# Shaping a minibinder for a Pseudomonas dehydrogenase

The surface covered by this 90-residue minibinder combines hydrophobic side chains on strands and helices with loops that offer backbone groups for hydrogen bonding. It belongs to a Pseudomonas protein of the prephenate dehydrogenase/arogenate dehydrogenase family.

Target sequence: MAEVATPLIERLVVVGLGLIGGSFAKGARVSGLCREVVGVDRDPETRRLAVELGVVDRCVAELAEACPGADVIQLAVPILAMERVLADLAALPLQGAILTDVGSAKGNVVRAARQAFAGQSLRFVPGHPIAGSERSGVTAANAALFNRHKVILTPLEETLPADLDKVDRLWRAIGADVEHMTV

Starting binder: GIYEVNLTDDLEKLIDKNNFEVLALYAGKYEFVLIKIKGQIYLEIYKDGDQILFVPLDEVKDKYEKEKQGVKVKYDKKKKELILIVKDEQ

A model of the two together, with the target as the first chain:
Amino acid sequence: MAEVATPLIERLVVVGLGLIGGSFAKGARVSGLCREVVGVDRDPETRRLAVELGVVDRCVAELAEACPGADVIQLAVPILAMERVLADLAALPLQGAILTDVGSAKGNVVRAARQAFAGQSLRFVPGHPIAGSERSGVTAANAALFNRHKVILTPLEETLPADLDKVDRLWRAIGADVEHMTV
Amino acid sequence: GIYEVNLTDDLEKLIDKNNFEVLALYAGKYEFVLIKIKGQIYLEIYKDGDQILFVPLDEVKDKYEKEKQGVKVKYDKKKKELILIVKDEQ
């Protein structure tokens, strides 16, 4: 007898609701592994559409409105915004949230995360999905975007095995072909 | 505009040294990334965080040119350079 009694994740926060972030959020909602999926995006039209189109359960403008108390925070902002977002997160009381990302350049993101969280606990599972589309924005969000596409997780030496497992399980439930690689 | 990325004399050393990310370079809205998966090198190009090209590097080097979504990648065999050519819309 299979039981789905308790969701794996009470609150998933997805920062940046473009194609990748929106598709991840929508896939996570469909997976049933998350009690609540909250989007963070500074664009008010994106926030409105994200809720209207069922991409997230709710959407807020500021990290502080969603990230304290989150179980997992997925960073899906453009690479140019990543350093600022990480710095802002490090100033919040995250209470042990697992950070993960969808950035392309792992070396830069990892450096930025370690710098931002210097002197604090950093629970980071770096990610690298290999999936794209000719469409963009929250309106292009597709719960099936990652089906049969590879996602590379590159755990750090300090990444906890349980955190890696949780992020892995979420990606697999979204339909991705997950592979782990060390750097 | 036109962005040029050099494959350096050190590329083989970077490939051997790294398990996954070989090289990452930025040019405007574009990100040019070489990754290694199971010994094979792939070229990735991103625009504003979205992947617009994913192709084995050997395919680009063998054919000297690859184009998708208004982005063209050429390999100059003589100079050992990858040349990214993009059509900026606005």

All structures and shifts in binding described here are computed, and none is measured. Each design changes the template, meaning the best binder so far.

## I37F+P56V

Problem: Binder I37 grazes target I130, K150 and M181, while binder P56 has no lasting contact. Does I37F+P56V favour predicted binding or disfavour it?

Solution: Favours it greatly, and this becomes the template. F37 packs against target I130, K150, I152 and E179, V56 makes no steady contact, and the binder shifts position. The ring may fill this patch better, though neither change is tested alone.

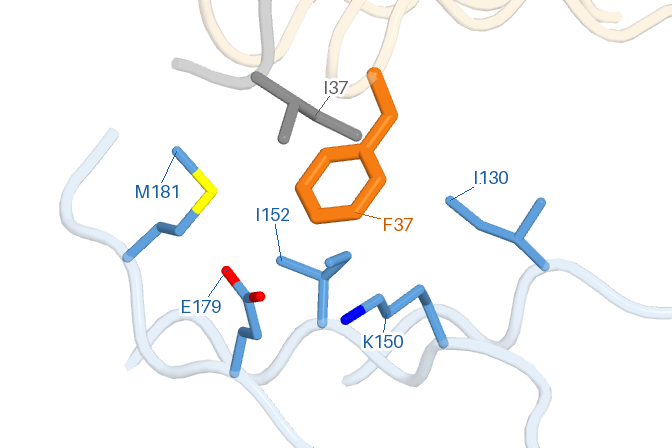
I37F, with the old side chain gray, the new one orange, and target I130, K150, I152, E179 and M181 blue. The close-ups each come from a single predicted structure, whose polar contacts are dashed; the text follows the consensus of the predictions, so the two can differ.

## F20Y+K61E

Problem: Binder F20 rests on target I152, M181 and V183; binder loop residue K61 has no steady partner. Which direction does predicted binding move with F20Y+K61E?

Solution: Upward, so both changes stay. Y20 still meets target I152 and M181 and hydrogen-bonds to H128, which loses its bond to binder E44. Tyrosine plausibly suits a hydrophobic patch bordered by histidine.

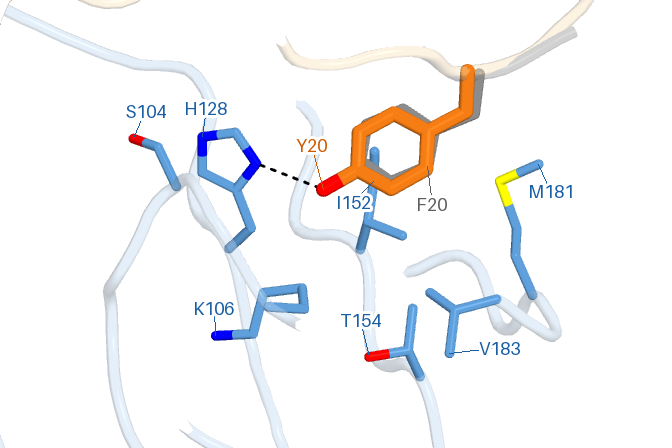
F20Y beside target H128, I152 and M181.

## V33Q+D50L+F54Y

Problem: Binder V33 touches target S104, and binder F54 covers the target's I130–G132 loop. Binder D50 hydrogen-bonds to the backbone of target L19 and G137. Is V33Q+D50L+F54Y predicted to bind more poorly than the template?

Solution: Yes, far more poorly, and it is dropped. No reliable bound arrangement emerges. Leucine cannot make aspartate's hydrogen bonds, which is one possible cause.

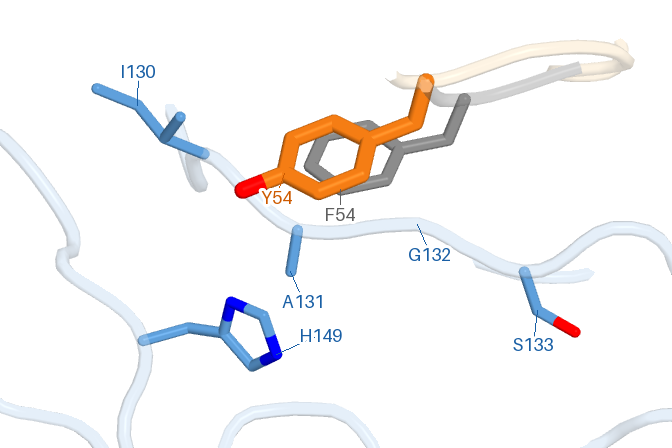
F54Y beside target I130, A131 and G132.

## E31K+V33A

Problem: Binder E31 brushes target I79, and V33, on the same binder strand, meets target S104. How does E31K+V33A compare with the template in predicted affinity?

Solution: It falls far short, and the template stands. Both new residues only skim target S104, with K31 also near A105. Reversed charge, reduced packing or both may be responsible.

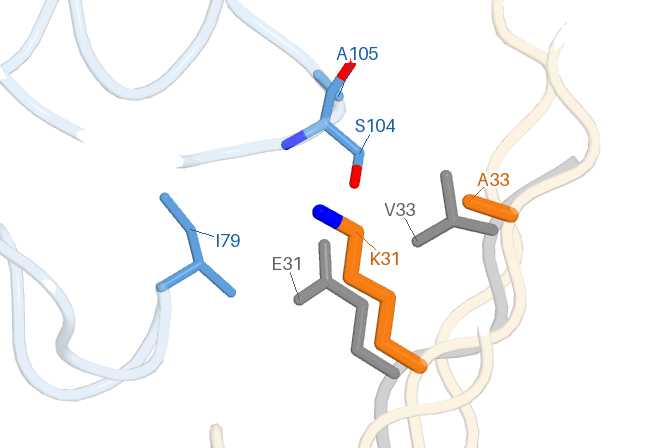
E31K+V33A beside target I79, S104 and A105.

## F37L+F54Y

Problem: Binder F37 lies against target I130, K150 and I152, and binder F54 against target I130–G132. Is modelled binding stronger or weaker with F37L+F54Y?

Solution: Stronger, giving a new template. Both positions keep their partners, so their contacts do not explain the gain. A subtle repositioning may help, since binder E31 now hydrogen-bonds to target S104 and binder I35 reaches target I130.

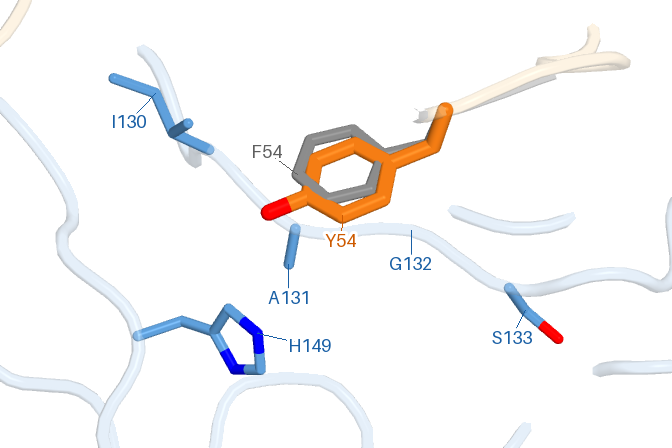
F54Y with target I130–S133 and H149.

## A24V+L37F+Y54F

Problem: Binder A24 has no stable contact. Binder L37 meets target I130, K150 and I152, and binder Y54 covers target I130–G132. Briefly: A24V+L37F+Y54F and predicted binding?

Solution: Impairs it, so the changes are discarded. V24 reaches target A105 and both phenylalanines retain the existing partners, but hydrogen bonds to target S104 and S136 disappear elsewhere. Undoing the previous pair of changes probably accounts for the loss.

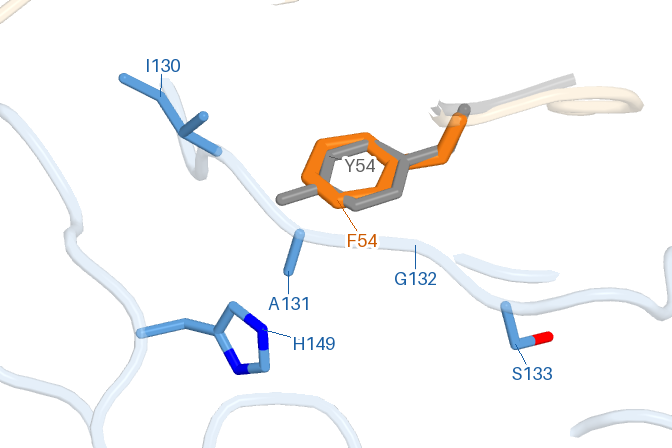
Y54F beside target I130, A131 and G132.

## Y46F+Y54N

Problem: Binder Y46 lightly touches target I20, while binder Y54 lies along target I130–G132. Does Y46F+Y54N favour computed binding or disfavour it?

Solution: Disfavours it heavily, and the template stays. F46 only grazes target S104, and N54 scarcely reaches the loop. Asparagine likely offers too little surface to replace a ring, although losing the hydroxyl at binder position 46 may also matter.

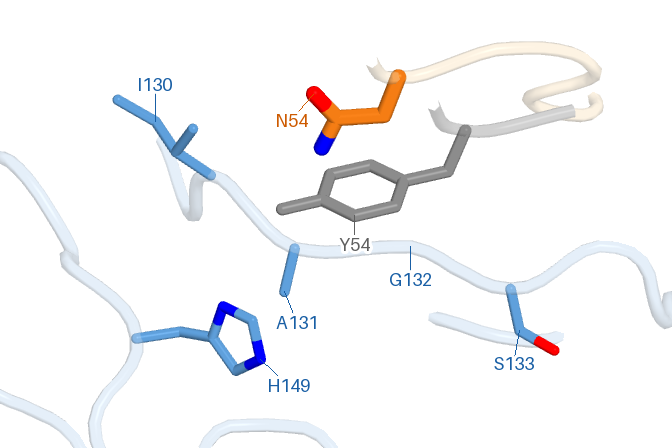
Y54N beside target I130, A131 and G132.

## L37Q+D50E+Q51M

Problem: Binder L37 sits on target I130, K150 and I152. The binder's D50 hydrogen-bonds to target backbone at L19 and G137, and its Q51 does so at A131. Which way does predicted binding move with L37Q+D50E+Q51M?

Solution: Sharply downward, and nothing is kept. The binder cannot be placed with confidence. Glutamate may overreach, methionine lacks glutamine's amide, and Q37 brings polarity to a largely hydrophobic patch; any of these could contribute.

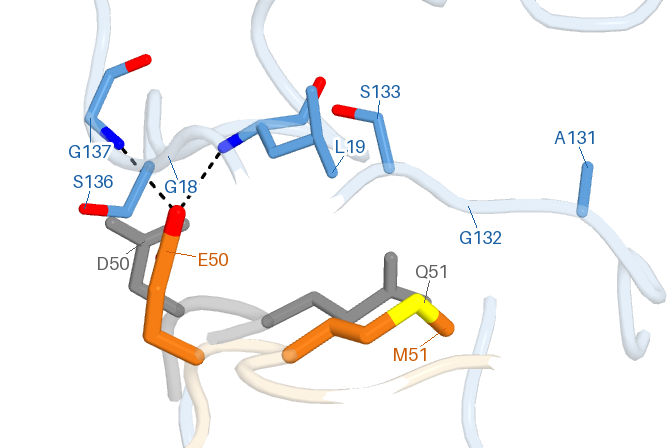
D50E+Q51M among target G18, L19, A131, S136 and G137.

## V22Y+E31V

Problem: Target S104 packs against binder V22 and hydrogen-bonds to binder E31. Is V22Y+E31V expected to be a poorer binder than the template?

Solution: Yes, much poorer, so it is set aside. Its placement on the target is uncertain. Tyrosine may crowd a site that fits valine, while V31 gives up side-chain hydrogen bonding.

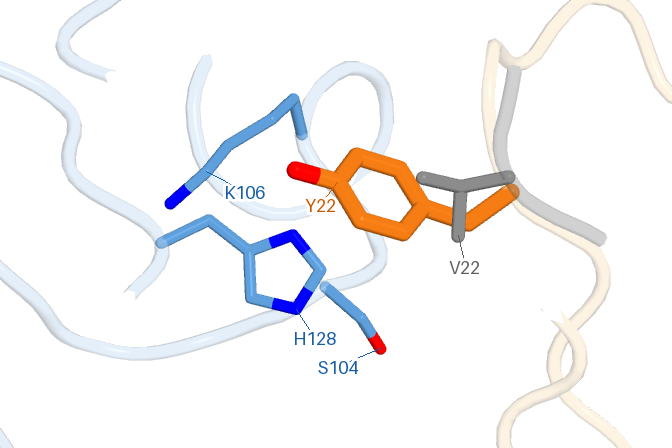
V22Y overlaid on the template's pose, with target S104, K106 and H128.

## E44Q+Y54F

Problem: Binder E44 loosely borders target H128–A131, and binder Y54 covers target I130–G132. How does the predicted affinity of E44Q+Y54F compare with the template's?

Solution: It matches closely, and the template is retained. Q44 hydrogen-bonds to target H128 and the backbone of P129 and A131. F54 keeps the loop contacts, but binder Q51 loses its backbone bond to target S136. Gains and losses may cancel.

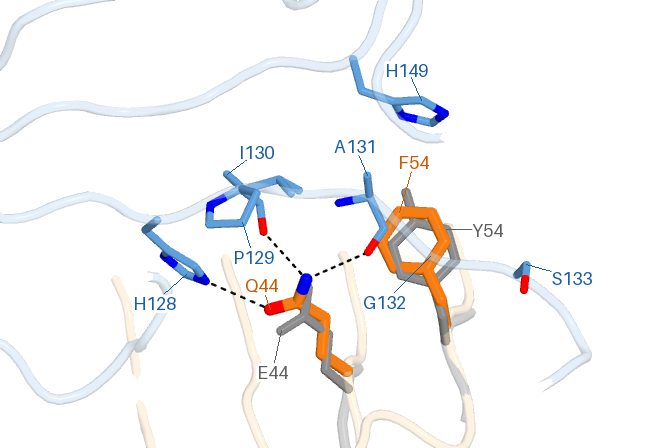
E44Q+Y54F along target H128–S133.

## E44W+D48L

Problem: Binder E44 skims target H128–A131, and binder loop residue D48 just reaches target P78. Pick the word for predicted binding with E44W+D48L: stronger or weaker?

Solution: Weaker by far, so neither change survives. W44 packs against target I130 and A131 and bonds to the latter's backbone, while L48 remains marginal. Binder Q51 loses its bond to target S136. Tryptophan's bulk or the lost charge at binder position 48 may hurt, but the contacts leave so large a drop unexplained.

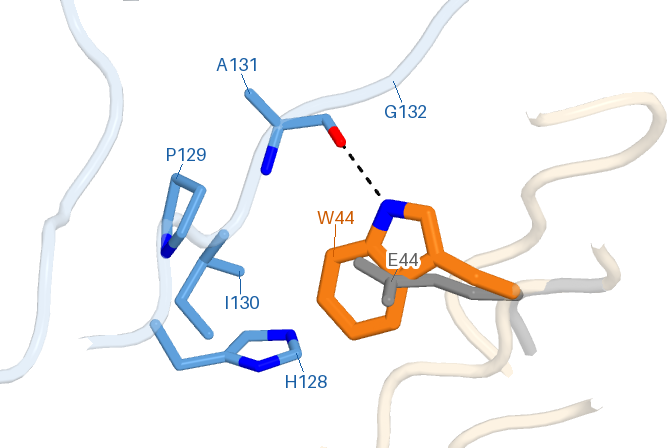
E44W along target H128–G132.

## A24V+V33F+E44Q

Problem: Binder A24 lacks a steady partner, binder V33 meets target S104, and binder E44 brushes target H128–A131. Briefly: A24V+V33F+E44Q and modelled binding?

Solution: Improves it, and this becomes the template. V24 packs against target I79 and K106, and F33 against target I79 and G103. Q44 again bonds to target H128, P129 and A131. Better burial of I79 is a plausible reason, though no change is isolated.

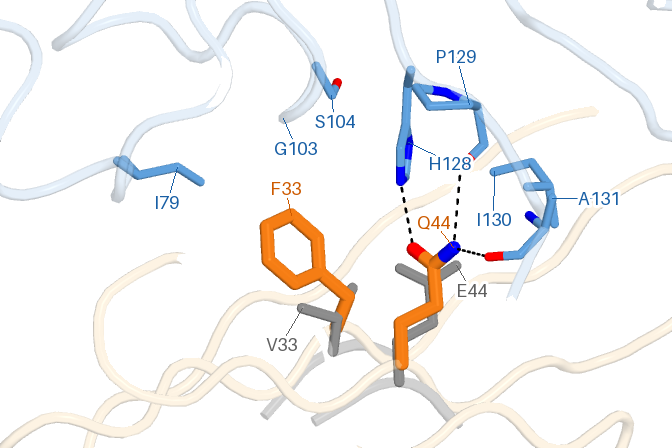
V33F+E44Q with target I79, G103 and H128–A131.

## E31D+Y46T

Problem: Binder E31 now hydrogen-bonds to the backbone of target I79 and L80, and binder Y46 rests on target I20. Does E31D+Y46T favour predicted binding or disfavour it?

Solution: Disfavours it strongly, and the template holds. No dependable complex emerges. Both replacements are shorter, so aspartate may miss the helix backbone and threonine may fall short of target I20.

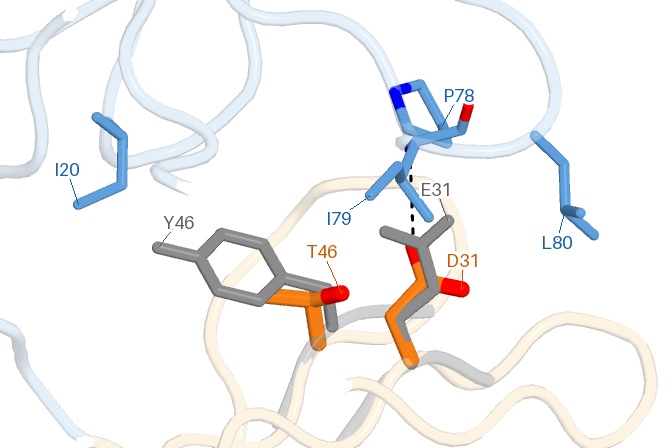
E31D+Y46T with target I20, P78, I79 and L80.

## Y20W+Y42E

Problem: Binder Y20 bonds to target H128 and lies against I152 and M181; binder Y42 leans on target I130. Where does computed binding go with Y20W+Y42E?

Solution: Steeply downward, so both are rejected. The bound position is unresolved. Tryptophan is bulkier and lacks tyrosine's hydroxyl, and glutamate is probably a poor neighbour for hydrophobic I130.

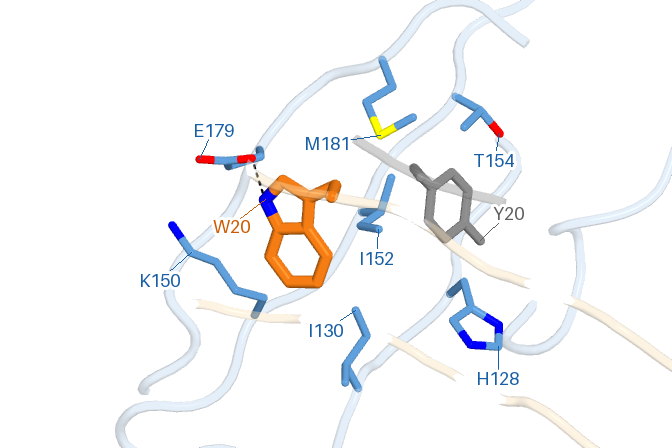
Y20W beside target H128, I152 and M181.

## F33Y+I52Y+Y54H

Problem: Binder F33 contacts target I79 and G103, binder I52 grazes target S136, and binder Y54 covers target I130–G132. Is F33Y+I52Y+Y54H predicted to be a poorer binder than the template?

Solution: Yes, by a wide margin, and it is dropped. Y33 moves to target S104, Y52 makes only glancing contacts, and H54 keeps the loop. Binder V24 and Y26 also lose target I79 and L80, respectively, suggesting that disturbed packing on this helix contributes.

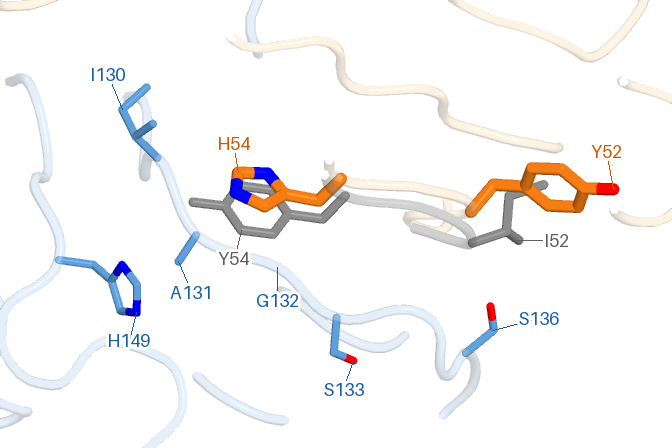
I52Y+Y54H with target I130–S133 and S136.

## Y26F+F33L+L37T

Problem: Binder Y26 touches target L80, binder F33 meets target I79 and G103, and binder L37 spans target I130, K150 and I152. How does Y26F+F33L+L37T compare with the template in expected affinity?

Solution: It falls short and is not kept. F26 adds target I79, but L33 makes only faint contacts and T37 retains just target K150. The two smaller side chains probably leave hydrophobic surface uncovered.

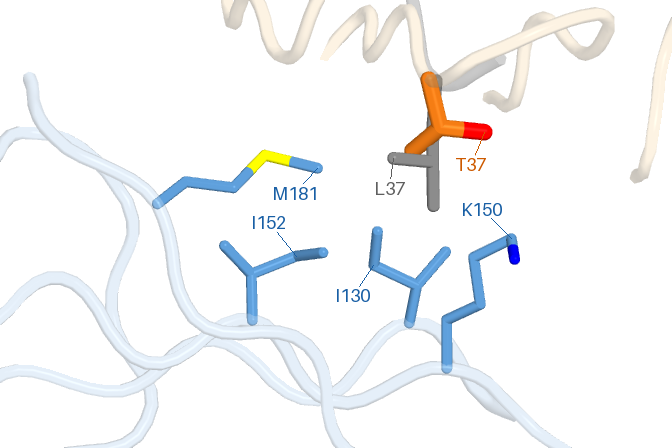
L37T beside target I130, K150, I152 and M181.

## What this target wants

The best design carries F20Y+A24V+V33F+I37L+E44Q+F54Y+P56V+K61E. Its interface is confidently modelled, and its predicted binding is far better than the starting binder's.

Final binder: GIYEVNLTDDLEKLIDKNNYEVLVLYAGKYEFFLIKLKGQIYLQIYKDGDQILYVVLDEVEDKYEKEKQGVKVKYDKKKKELILIVKDEQ

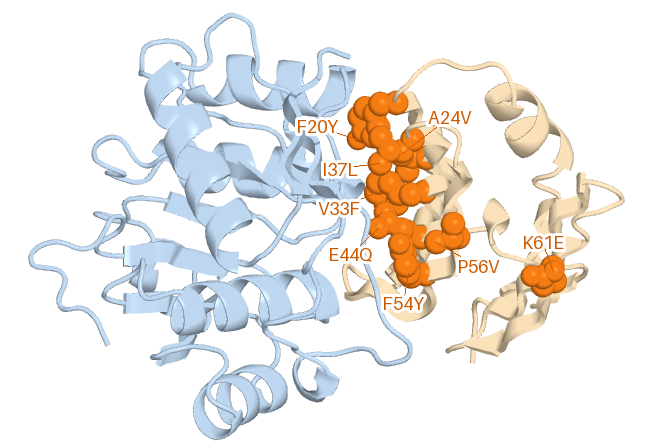
The final complex, with the target pale blue, the binder pale orange and changed side chains as orange spheres.

The predictions favour hydrophobic cover over two target patches. Binder V24, Y26 and F33 cover target I79 and L80, while binder Y20, I35, L37 and Y42 cover the patch around target I130, I152 and M181. Tyrosine or phenylalanine at binder position 54 suits the adjoining loop.

They also favour polar side chains with the reach to bond to target backbone: binder E31 at the helix, and Q44, D50 and Q51 in and around the loops. Binder Y20 and Q44 both bond to target H128. Binder K38, D48 and K66 add salt bridges to target E179, R42 and E134, respectively.

Because the changes come in groups, the cautions are tentative. Predicted binding suffers in designs that replace binder E31 or D50, put polar residues at 33 or 37, bring asparagine or histidine to 54, or introduce tryptophan at 20 or 44 or tyrosine at 22.